An isoleucine on a loop of the target, an SprT-like domain-containing protein from Alphaproteobacteria, sits at the centre of the site, surrounded by side chains from a nanobody binder.

Target sequence: MTPAKLVASLPESIRVGPHSIAIHAMDSRQAAEGRCYGFFSSIENRISIDGDMATLSRVCDTFLHEVTHAIWWAYGIEVGDCEERVVSIMGTAWTQVYRDNPWLLDWLKKALK

Starting nanobody: QVQLQESGGGLVQAGGSLRLSCAASGYTISDFFMGWYRQAPGKEREFVAAISFIGLTNYADSVKGRFTISRDNAKNTVYLQMNSLKPEDTAVYYCAAQYKDQYGKIYWGQGTQVTVSS

Co-folded model of the target and the binder:
């Protein structure tokens, strides 16, 4: 399993709360222009990640990072919310993400070896 | 804190063109995703077009090939060029902004009416 194959194995979308969030693989030119491994756009309802990262751990870290941004948006976490509110929402949100995306656990097994 | 002001809406005949502008204030848009949504009477607000902070564009299938989004970071403004307009494009068009690194929060403009007569 290569990092590129791991990115390519992502489905077209991930469900986060009531939203179906598109997953887009950036080519190396797009990623270099953005100077980032990935981003989440609530305007586009889309996660974009670098299709040519160096390691499986970077792919996994990047994808989960962007899903975390999508959770913040979808579940209405605000700047200034107390730690316990954020932790509670994150627990609920990740449970639902795993429930709604059965492929995700298998994908993580490949990413983490 | 980002304030968005749309302009350029109006009445146009089918097949015509309009250019919408969205002027931003409070922050520079260079690090923002910018986009347009629209809402027709009795319908939910729907995605039209977006442009990322690095210039990557995305369009709804219904407008692809007819609409072009662009940004001018020096003028702190985003544009929507709408060509080959159809009656089904009639809606209030809203400018939207999201900062690249923080929480996915969308800032909305007040909207500008576009009416396409047949």

Residues are numbered sequentially along each chain, not by an antibody scheme. Nothing here is measured in a lab: both the structures and the verdict on each change are computed predictions.

That isoleucine, Ile43, meets the binder's framework residues Tyr37 and Phe47, along with Ala96 and Gln98 of CDR3, the third binding loop. CDR1 lies against the target strand from Phe39 to Ser41, while CDR2 reaches the target's Gln30, Gly34, Phe39 and Glu44.

## Candidate 1: positions 98 and 103

CDR3 receives glutamate in place of Gln98 and proline in place of Tyr103. The glutamine hydrogen-bonds to target Ser42 and rests against Ile43, while the tyrosine only grazes His69 and Trp73.

The pair is predicted to boost binding and enters the working design. Glu98 adds hydrogen bonds to target Ser41 and the Ile43 backbone, and Pro103 lies against Phe40. A carboxylate suits serine hydroxyls and a proline ring suits an aromatic face, so either change could be responsible.

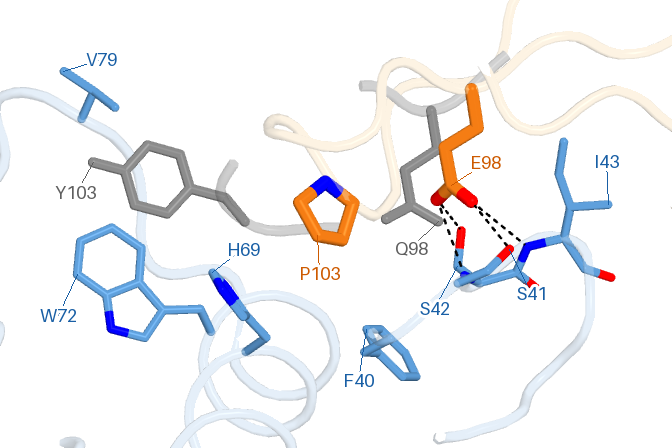
Glutamate in place of Gln98 and proline in place of Tyr103, with old side chains gray, new ones orange and target residues, including Phe40 to Ile43, blue. Each close-up shows one of several predicted models, with close polar atoms joined by dashes; the discussion ignores those that don't recur across predictions.

## Candidate 2: position 103

Leucine in place of Pro103 alters the contact with target Phe40. This is expected to hurt badly, and proline stays. No reliable complex emerges, but the proline's compact, rigid ring may be needed to shape CDR3.

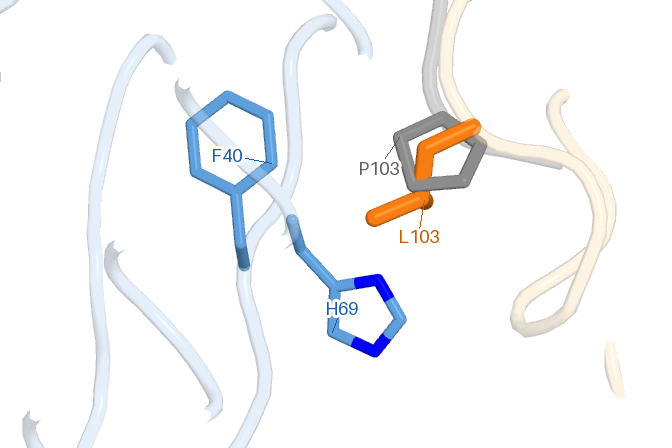
Leucine in place of Pro103, with target Phe40 and His69.

## Candidate 3: position 50

In CDR2, histidine goes in place of Ala50, which touches target Glu44. Binding is predicted to diminish sharply, so the change is dropped. The binder cannot be placed with confidence, perhaps because a ring is too bulky so near the target loop.

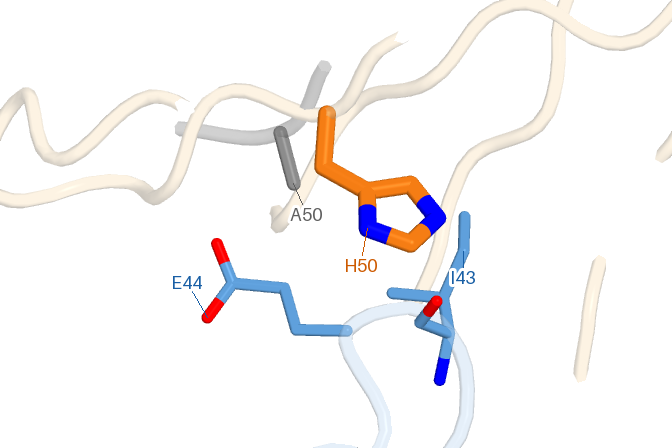
Histidine in place of Ala50, with target Ile43 and Glu44.

## Candidate 4: position 104

Next comes leucine in place of Gly104, a CDR3 residue whose backbone hydrogen-bonds to target Ser42. The change is expected to hurt greatly and is set aside. There is no trustworthy structure to inspect, though a side chain could crowd the target or disfavor the backbone shape behind that bond.

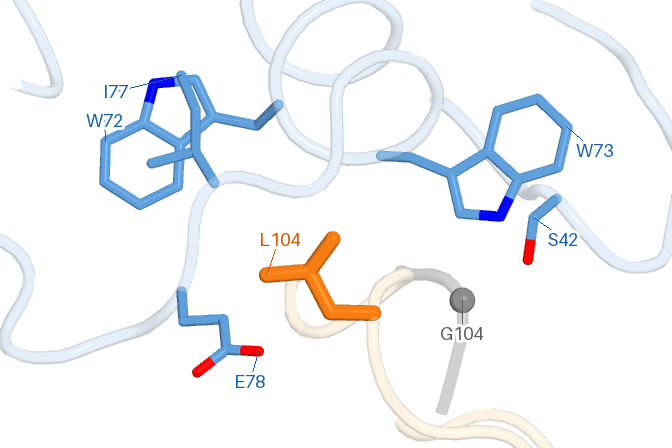
Leucine in place of Gly104, with target residues including Ser42, Trp72 and Trp73.

## Candidate 5: positions 52 and 97

This candidate has tryptophan in place of both Ser52 in CDR2 and Ala97 in CDR3. The serine sits against target Phe39, and the alanine just brushes Ile43. Together they are predicted to diminish binding severely, and neither is kept. The binding geometry is uncertain, and either large ring might be too much for its space.

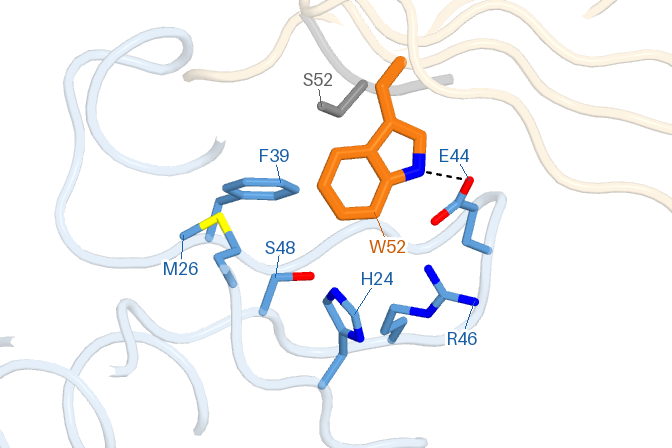
Tryptophan in place of Ser52, with target residues including Phe39, Glu44 and Arg46.

## Candidate 6: position 53

Glutamine in place of Phe53 changes a CDR2 residue lying against target Cys36 and Phe39. It is expected to hurt, so phenylalanine remains. The new contacts cannot be read reliably, but a flexible polar amide is probably a poor substitute for ring-on-ring packing.

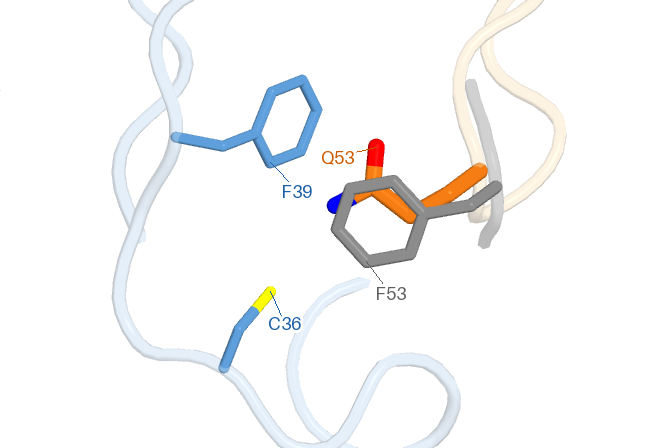
Glutamine in place of Phe53, with target Cys36 and Phe39.

## Candidate 7: position 52

Methionine in place of Ser52 revisits this neighbor of target Phe39. Predicted binding diminishes steeply, and serine is retained. Again no convincing arrangement appears. Both larger residues tried here occur in poor candidates, which suggests limited room.

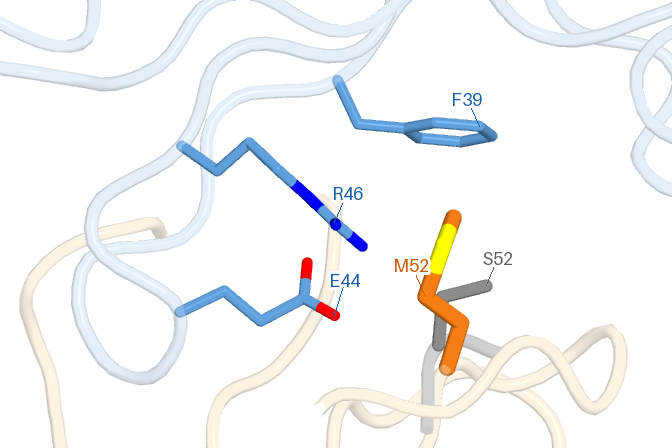
Methionine in place of Ser52, with target Phe39, Glu44 and Arg46.

## Candidate 8: positions 50 and 106

Valine in place of Ala50 comes with leucine in place of Ile106 in CDR3. In the working design, the alanine touches target Glu44 and the isoleucine touches Ile43. The pair is expected to make little difference and is not adopted.

Val50 reaches both Ile43 and Glu44, Leu106 still meets Ile43, and binder Phe33 gains contact with Glu44. However, binder Tyr37 loses its hydrogen bond to the Ile43 backbone, while Ser52 and Asn58 part from target Phe39 and Arg46, respectively. The gains and losses may cancel.

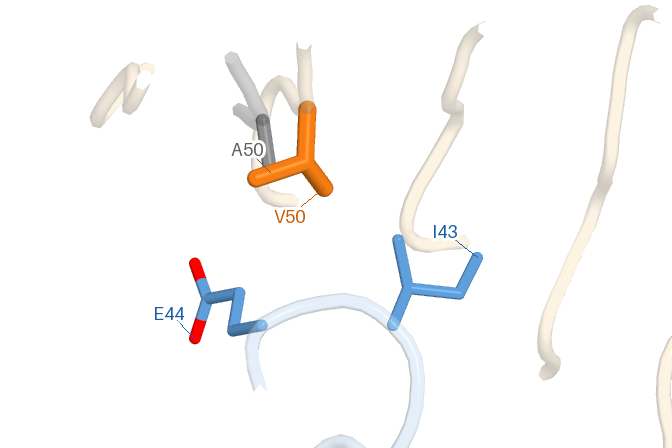
Valine in place of Ala50, with target Ile43 and Glu44.

## Candidate 9: positions 104 and 106

Here alanine is in place of Gly104, the backbone partner of target Ser42, and tyrosine is in place of Ile106, beside target Ile43. The combination is predicted to diminish binding greatly and is discarded. It yields no dependable complex. A need for glycine would fit both changes tried at 104, but the bulky tyrosine could also be responsible.

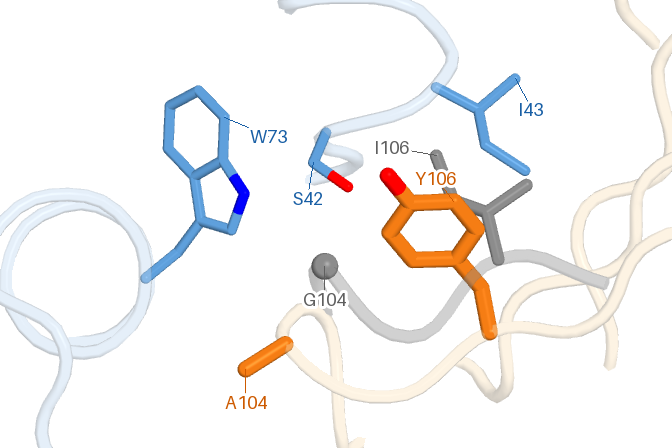
Alanine in place of Gly104 and tyrosine in place of Ile106, with target Ser42, Ile43 and Trp73.

## Candidate 10: position 56

CDR2 takes tyrosine in place of Leu56, which leans on target Met26 and Gln30. This is expected to hurt, leaving the working design as it is. The binder's placement becomes doubtful, possibly because a long aromatic side chain fits this patch less well than a smaller aliphatic one.

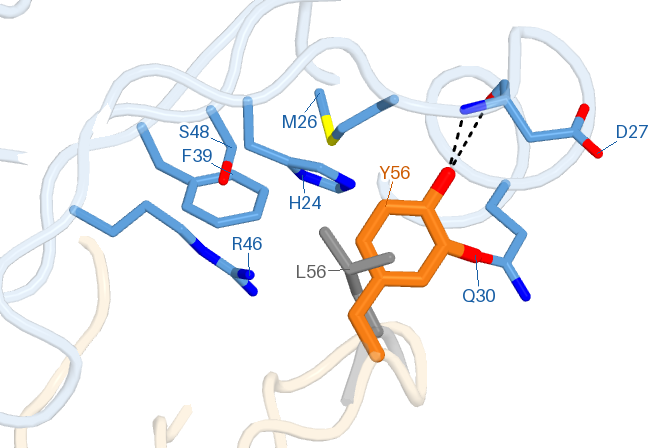
Tyrosine in place of Leu56, with target residues including Met26, Gln30 and Phe39.

## Candidate 11: position 33

Histidine in place of Phe33 swaps the CDR1 ring that covers target Phe39 and Ser41. The change is predicted to boost binding and is carried forward. His33 keeps both contacts, and binder Leu56 now also reaches Phe39. A smaller, more polar ring may better suit a surface that is part aromatic and part hydroxyl.

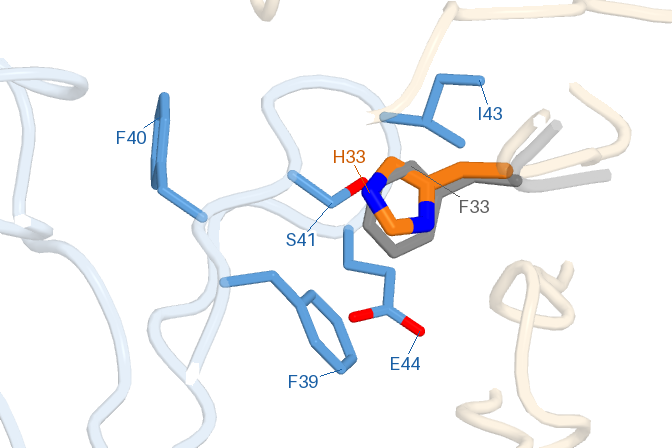
Histidine in place of Phe33, with target residues including Phe39, Phe40 and Ser41.

## Candidate 12: position 56

Isoleucine goes in place of Leu56, currently in contact with target Met26, Gln30 and Phe39. It is expected to help and joins the working design. Ile56 keeps Met26 and Gln30 but gives up Phe39, so the contacts alone do not explain the gain. Its different branching may simply fit better.

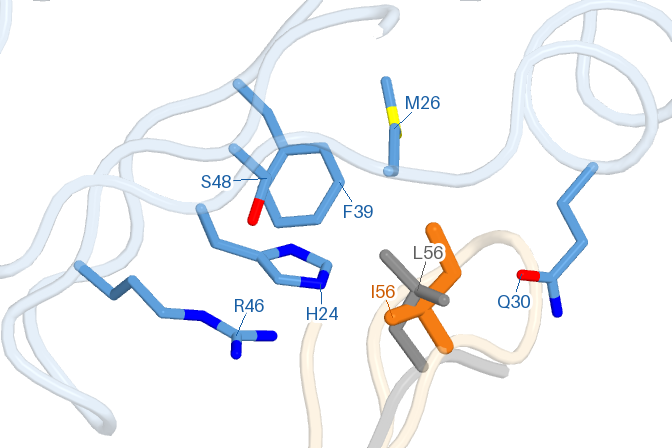
Isoleucine in place of Leu56, with target residues including Met26, Gln30 and Phe39.

## Candidate 13: positions 101 and 102

Glutamate in place of Asp101 and tyrosine in place of Gln102 alter two CDR3 residues with no consistent target partner. Predicted binding stays about level, and neither is taken up. Glu101 only skims target His69, as Tyr102 does Val79, probably too lightly to matter.

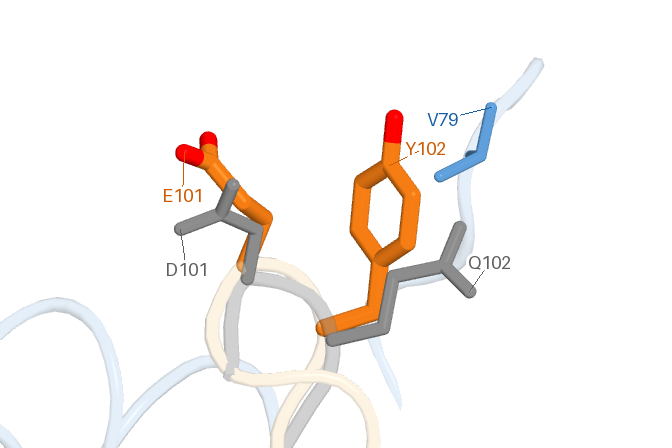
Glutamate in place of Asp101 and tyrosine in place of Gln102, with target Val79.

## Candidate 14: position 98

This candidate puts isoleucine in place of Glu98, which hydrogen-bonds to target Ser41 and Ser42 and touches Ile43. It is expected to hurt severely, so glutamate stays.

Ile98 still touches Ser41 and Ile43, but its side chain cannot form hydrogen bonds. The binder's backbone bond to Ser42 also shifts from Gly104 to Pro103. Depriving the serines of their polar side-chain partner is the likely cost.

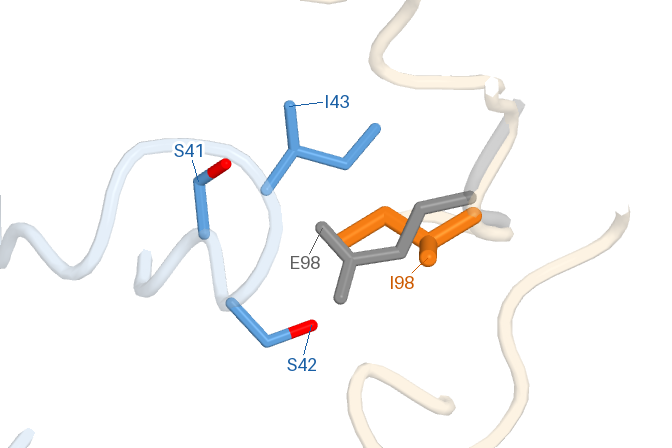
Isoleucine in place of Glu98, with target Ser41, Ser42 and Ile43.

## Candidate 15: position 101

Glutamate in place of Asp101 now comes alone, at a position with no lasting target contact. The predicted effect is neutral, and aspartate remains. The longer side chain finds no steady partner either, which probably explains the result.

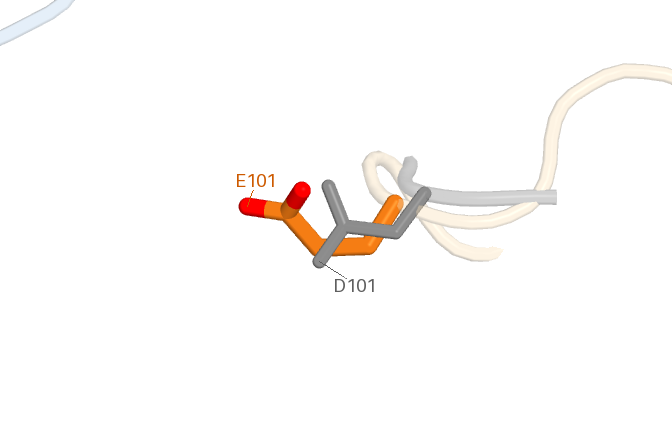
Glutamate in place of Asp101, with no target residue near enough to draw.

## Candidate 16: position 34

In CDR1, leucine goes in place of Met34, which only grazes target Ile43. Binding is expected to be essentially unchanged, and methionine is kept. Leucine makes the same faint contact, suggesting that this position contributes little directly.

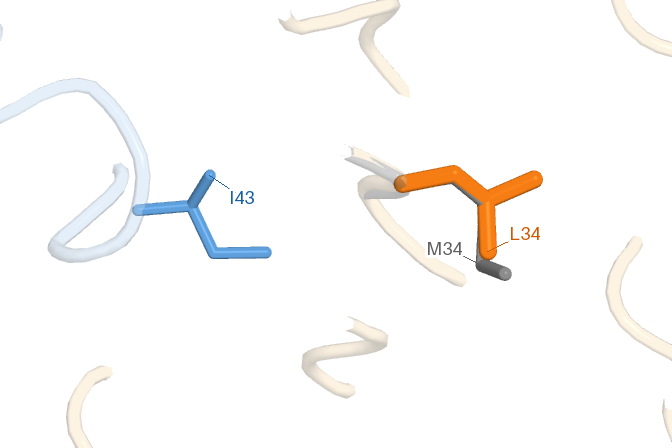
Leucine in place of Met34, with target Ile43.

## The final design and what the target wants

The best design overall is candidate 12: QVQLQESGGGLVQAGGSLRLSCAASGYTISDFHMGWYRQAPGKEREFVAAISFIGITNYADSVKGRFTISRDNAKNTVYLQMNSLKPEDTAVYYCAAEYKDQPGKIYWGQGTQVTVSS

It carries histidine in place of Phe33, isoleucine in place of Leu56, glutamate in place of Gln98 and proline in place of Tyr103. Together these are predicted to boost binding greatly over the start, although confidence in the modelled interface is only moderate.

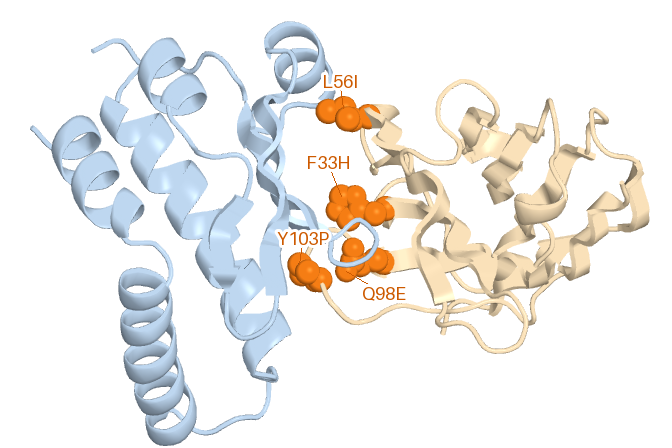
The whole final complex, with the target pale blue, the binder pale orange and side chains that differ from the start as orange spheres.

The predictions favor a binder that surrounds target Ile43 with largely nonpolar side chains, here Tyr37, Phe47, Ala96 and Ile106, while satisfying the serines beside it. That points to a hydrogen-bond acceptor such as glutamate at binder position 98 for target Ser41 and Ser42, glycine at 104 for a backbone bond to Ser42, and proline at 103 against Phe40 and His69.

Around target Phe39, they favor histidine at binder position 33, a small residue at 52 and an aromatic ring at 53, with isoleucine at 56 against the target's Met26 and Gln30. They disfavor bulk at binder positions 52 and 104, histidine at 50, glutamine at 53, tyrosine at 56, leucine at 103 and a nonpolar residue at 98. The changes tried at 34, 101 and 102, on the fringe of the interface, offer no predicted gain.